The starting design was a 68-residue helical minibinder, modelled with its first helix lying across the loops and strands of a DUF371 domain-containing protein from Euryarchaeota. All structures and effects on binding described here were computed rather than measured.

Target sequence: MVREEEYLTAHGHPNVTATHRTTFEITKEDELSLAGSCIIAVGADKGALDLSRRFRDALHHPDCRLTTTLSCGPYEVQITSRGDPGLSLTHPTDLVWRRSSFTCGRTIGIYADRTARDLPREMITLLAGGADVCVLLVAEYFSPED

Starting design: NAYREREDQLIEEIEEAQQDIRRLKRQLGAGPNEPVDPRTPQGREIARLERLIAETEAQLARLRARAQ

The two are predicted to dock like this:
């Protein structure tokens, strides 16, 4: 079992609603309108392009499981998803998790078991108040040579 | 289930393309409904994305029709 980690921070915004049915997003950008129903945090210190080489290589493994832990105040939630060899990881500001298998340059996880609307509303309330969020990303895959 | 997963994938592809068009228009200083010169690199990409949306919408419509 190979395990790689990535850590990032972000914070909420008054317009966080987290109501999107099929995705959630974290972004380095500072602005968020009410139309951005997938965005749960802004001002991140990493987008898809900023992920380390070792972490990107793990995400590209066909058997990669991506576990995302969001910690905000007293609340913590895990999202289970998968990597994919087709993730380009080229977007300079955005990180997106998707319920489907659709990939693009900002997608870092597919087949996510939680989306924006599935996150705990207590956590979303804190994020709407501007609270900080810590994000731990863990990419794991089986390597038969180890 | 397979139908819901495929429907979600098509919807997400359409939404991503629409967001990319909005971003390109912002970079050009164009409004969301303002036409863009298709001879520029950004205008060509917008045209490509508009075709992708139309094709993907057609796929979504066919998927929904079969489910009824």

Along that helix, the binder's D8 formed a salt bridge with target R21, E12 with target R98, and E16 with target R98 and R106. Binder residues Q9, E12, E13 and E16 gathered around the target's F102.

For binding to the target, the first substitution, E15L, was predicted to be highly detrimental. The glutamate had hydrogen-bonded to H20 in a target loop, and with leucine the binder could not be placed reliably. Leucine's side chain cannot make that bond, which may explain the loss.

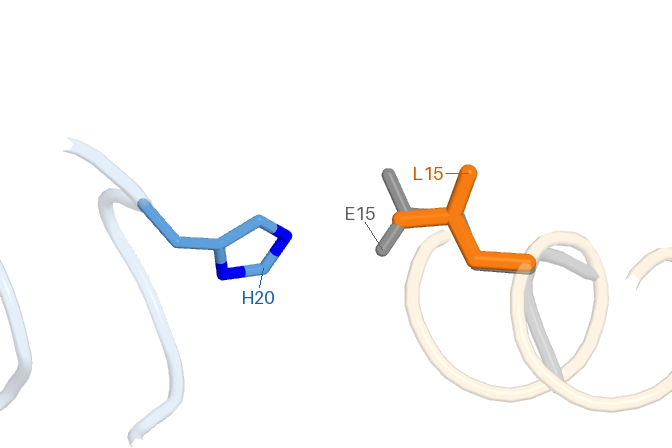
E15L laid onto the earlier pose near target H20, with the old side chain gray, the new one orange and the target's residues blue. Each close-up shows one of several predicted models, with close polar atoms joined by dashes; the description keeps to bonds found in a majority of the models.

When introduced into the starting design, R23Q severely impaired predicted binding. R23, further along the first helix, had no steady partner on the target, so its contacts do not explain why the variant lacked a convincing bound position.

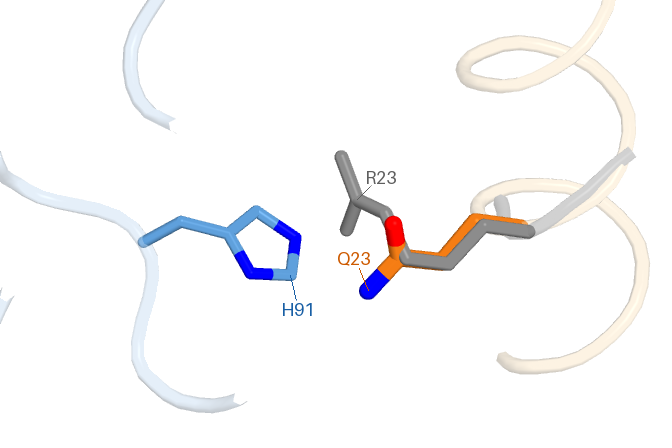
R23Q laid onto the earlier pose, near target H91.

Bottom line on E13R: improved predicted binding. Both side chains rested against target F102, but elsewhere binder E5 now met target S100 and binder R23 formed a salt bridge with target E29, while binder D8 lost its packing against target T22. Removing a negative charge from this very acidic helix may have helped it settle. This variant became the parent sequence, the base for further substitutions.

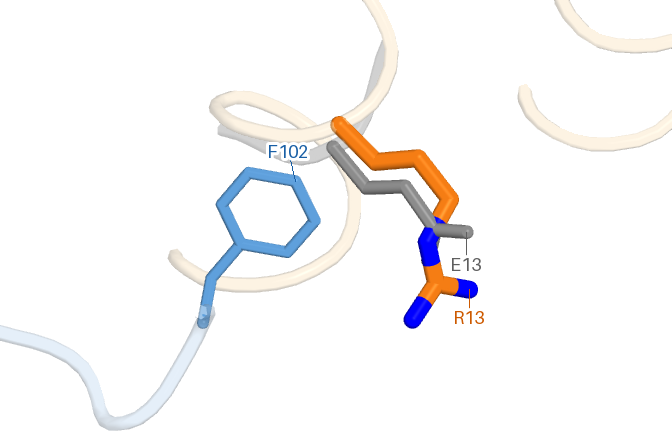
E13R beside target F102.

Seemingly, the E5Y variant's computed affinity was far lower than that of the parent sequence. E5 had lain against target S100 and hydrogen-bonded to the backbone and side chain of target S101. Tyrosine gave no dependable complex, perhaps because its bulky ring cannot reproduce those bonds.

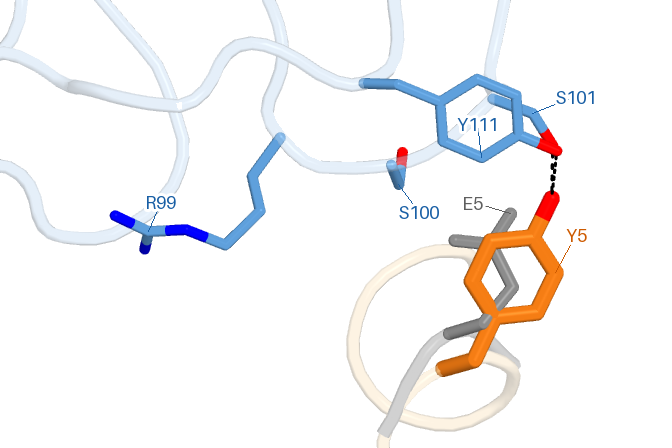
E5Y with target R99, S100, S101 and Y111.

With E12S in this binder, predicted binding went down sharply. E12 had hydrogen-bonded to target T22 and S100, paired with the charge of target R98, and nestled against target T23 and F102. Serine is probably too short, and lacks the charge, to tie these together, and the binder's placement became uncertain.

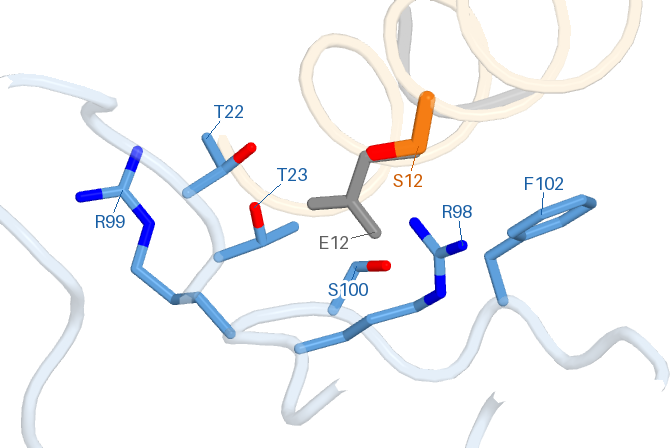
E12S laid onto the earlier pose, among target T22, R98, S100 and F102.

D8N seemed to diminish modelled affinity greatly. In the parent sequence, D8 formed a salt bridge with target R99. Asparagine is nearly the same shape but neutral, so the lost charge is the likely reason no clear binding mode emerged.

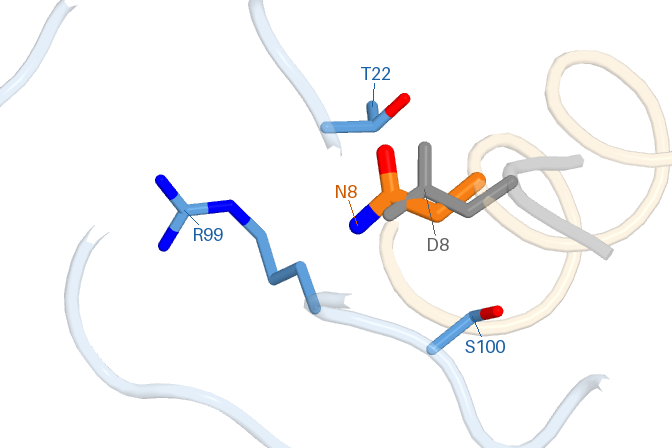
D8N with target T22, R99 and S100.

For binding to the target, E16W was computed to be very harmful. E16 had made salt bridges to target R98 and R106 while lying against target F102 and C104. Tryptophan puts a large neutral ring where the arginines apparently favor an acid, and the variant had no reliable fit.

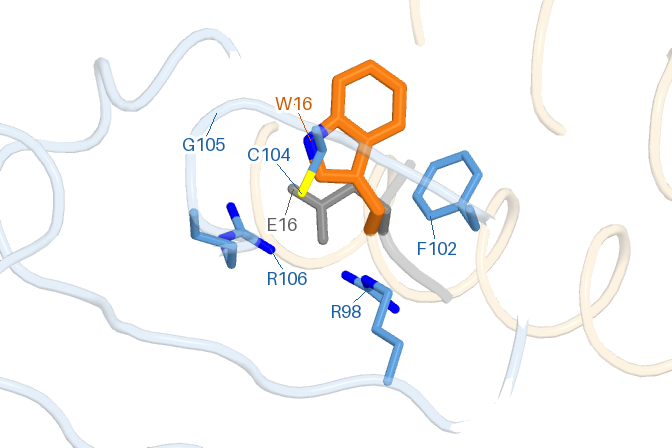
E16W among target R98, F102, C104 and R106.

When introduced into the parent sequence, E12G badly impaired predicted binding. Glycine removes the side chain that linked target T22, R98 and S100, and it also tends to loosen helices. Either effect could have left the binder without a well-defined seat.

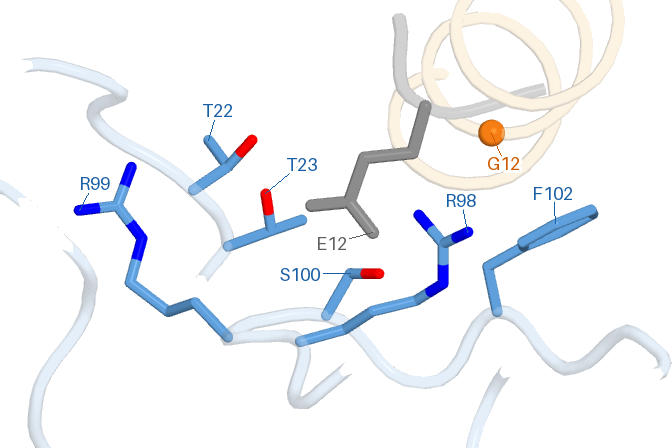
E12G with target T22, R98, S100 and F102.

Bottom line on E12W: much poorer predicted binding. Again the complex could not be modelled with confidence. Tryptophan offers ample surface for target F102, but bulk apparently could not replace an acid bonded to target T22, R98 and S100.

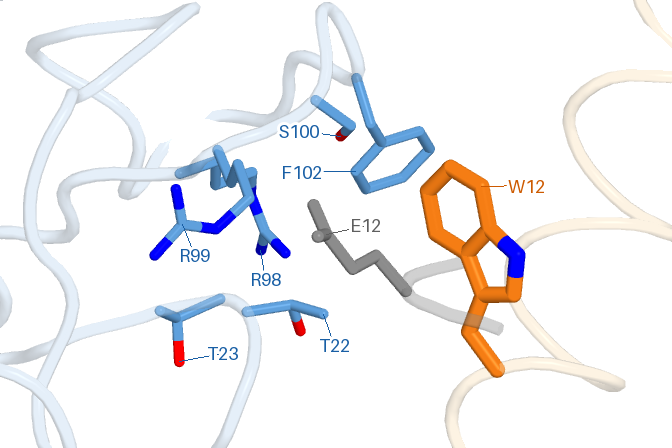
E12W with target T22, R98, S100 and F102.

The variant combining E12D and E16D had a higher computed affinity than the parent sequence. Both aspartates kept their salt bridges, and D12 retained the hydrogen bonds to target T22 and S100, though it no longer packed against target T22 and T23. Binder Q19 gained a hydrogen bond to target E25 and leaned on target R106, which also paired with binder D20. Shorter acids may have drawn the helix closer, but neither substitution can be credited alone. Both were carried forward.

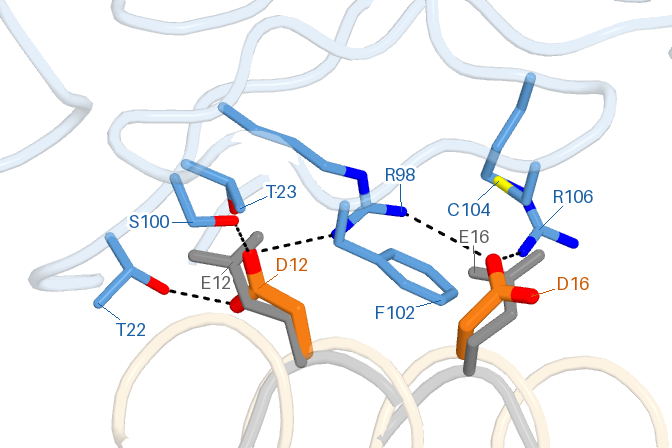
E12D and E16D with target T22, R98, S100, F102 and R106.

With R4V, predicted binding stayed about where it was. Near the start of the helix, R4 had sat close to the like charge of target R99, which valine only grazed. Relieving that repulsion apparently mattered little, and the parent sequence kept R4.

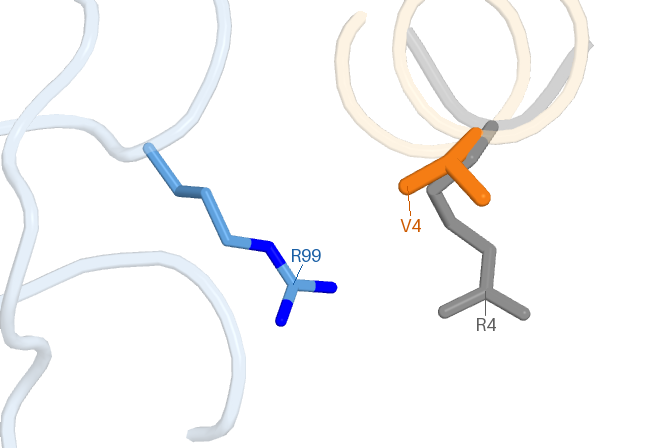
R4V beside target R99.

R23Q, now made in the parent sequence carrying D12, R13 and D16, seemed to enhance predicted affinity. Here R23 had salt bridges to target E29 and D94 and a hydrogen bond to target H91, but lay near the positive target R106. Glutamine hydrogen-bonded to target H91, D94 and R106, plausibly turning a repulsive neighbor into a partner. Since the same substitution had fared so poorly in the starting design, its value probably depended on how the helix was seated. Q23 joined the parent sequence.

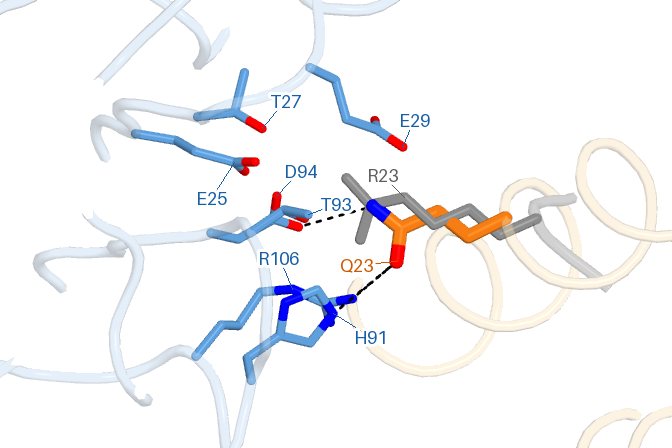
R23Q among target E29, H91, D94 and R106.

Together, Q9M and D20F were predicted to be strongly detrimental to binding. Methionine traded a hydrogen bond to target S101 for packing along target S100, S101 and F102. Phenylalanine gave up the salt bridge to target R106 and found no lasting contact. Binder Q19 also lost its hydrogen bonds to target E25 and D94, as did binder Q23 to target R106. Disruption of this polar network is a likely cause, though the two substitutions were not tested separately.

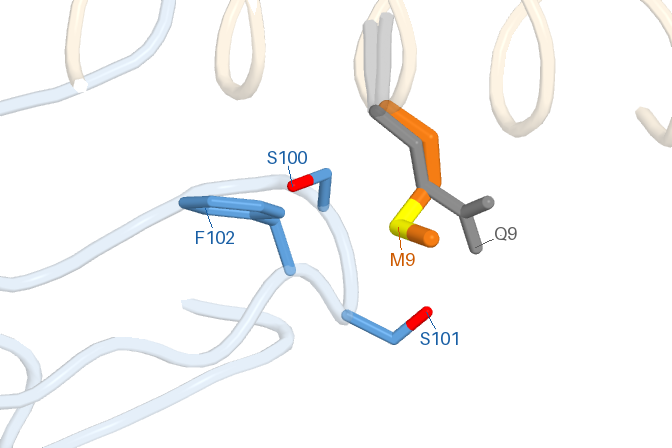
Q9M with target S100, S101 and F102.

Introducing E5N greatly impaired modelled binding. Asparagine can form hydrogen bonds, but it is shorter than glutamate and uncharged, and the variant found no trustworthy position. Taken with E5Y, this suggests that the target loop at S100 and S101 favors glutamate's particular reach and charge.

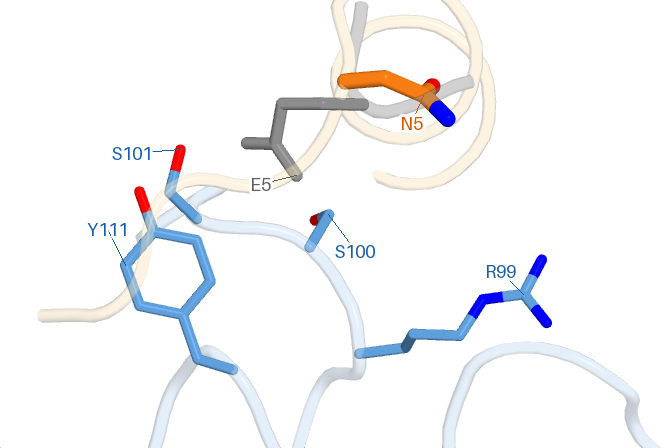
E5N laid onto the earlier pose, near target R99, S100, S101 and Y111.

Bottom line on R4Q with R13V: predicted binding was essentially unaffected. Q4 only brushed target R21 and R99, while V13 still rested on target F102. Binder E7, I11 and Q23 gained contacts with target R21, T22 and E29 respectively, and binder E15 lost its bond to target H20. Position 13 may not need a positive charge, although offsetting effects are possible. Neither substitution was kept.

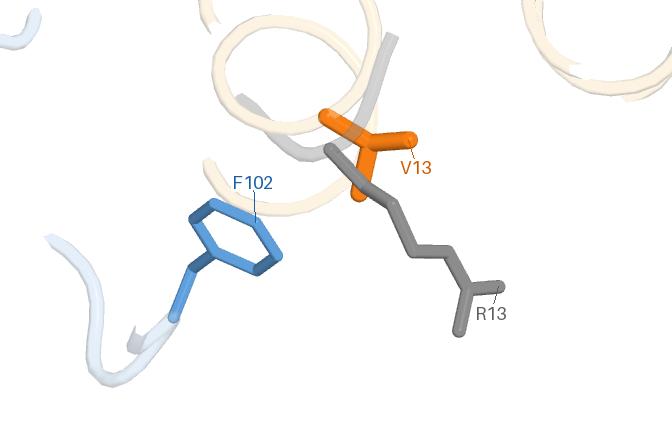
R13V beside target F102.

The R66A variant's computed affinity was about the same as that of the parent sequence. This position lies on the binder's second helix, where neither side chain steadily engaged the target. A new hydrogen bond from binder Q23 to target E29 brought no evident benefit, and R66 stayed.

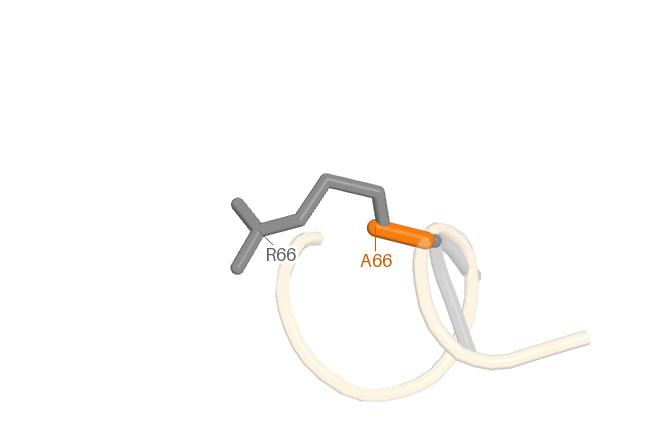
R66A, with no target residue close enough to be drawn.

With D12Y, predicted binding fell steeply. The aspartate had held a salt bridge to target R98 and hydrogen bonds to target T22 and S100, and with tyrosine no credible bound arrangement emerged. As with serine, glycine and tryptophan at this position, the missing acid is the likeliest cause.

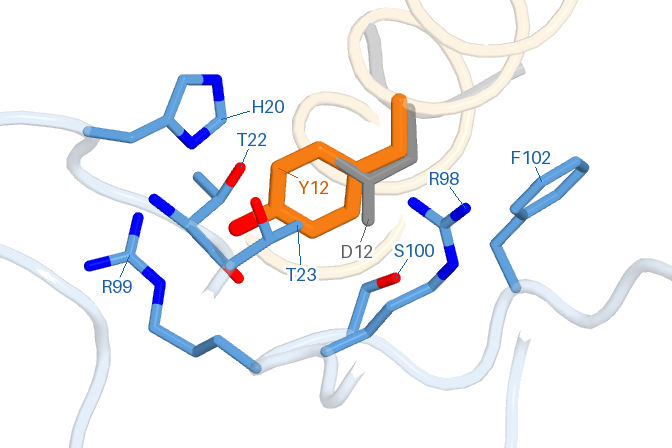
D12Y laid onto the earlier pose, among target T22, R98, S100 and F102.

E15S seemed to leave predicted affinity more or less intact. Serine preserved the hydrogen bond to target H20, while binder E7 paired with target R21 and binder Q23 engaged target E29. The contrast with leucine, tested in the starting design, suggests that polarity matters more here than charge or length. The parent sequence was unchanged.

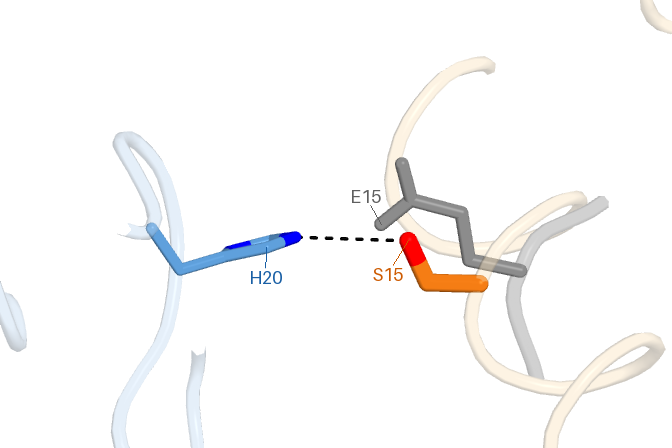
E15S beside target H20.

The best design overall carried E12D, E13R, E16D and R23Q. Its predicted binding was far better than that of the starting design, and its interface was modelled with confidence.

Final design: NAYREREDQLIDRIEDAQQDIRQLKRQLGAGPNEPVDPRTPQGREIARLERLIAETEAQLARLRARAQ

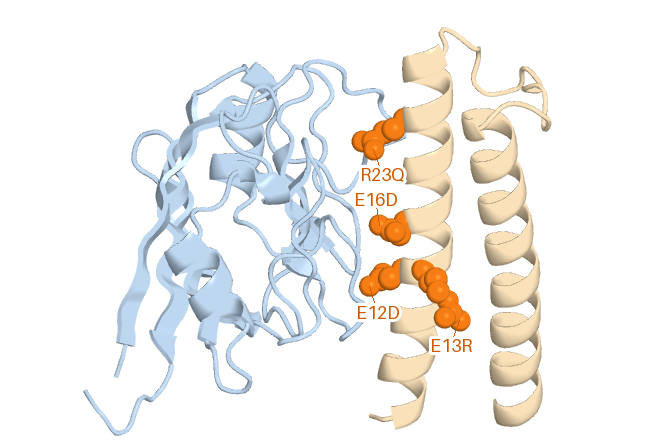
The whole final complex, with the target pale blue, the binder pale orange and the side chains that differ from the start as orange spheres.

Against this target, the predictions favor a helix that presents a row of acids to the target's arginines: binder position 8 to R99, 12 to R98, 16 to R98 and R106, and 20 to R106. Positions 12 and 16 sit at the center, against target F102, and did better as a pair of aspartates than as glutamates. Around them, the models favor glutamate at 5 for target S100 and S101, a polar side chain at 15 near target H20, and arginine or perhaps valine over glutamate at 13. With that core in place, glutamines at 19 and 23 extend the hydrogen bonding across target E25, H91, D94 and R106, while binder positions 4 and 66 appear tolerant. The predictions argue against neutral replacements for the acids at 5, 8, 12 and 16, whether small or aromatic, and against trading this interface's polar bonds for hydrophobic bulk.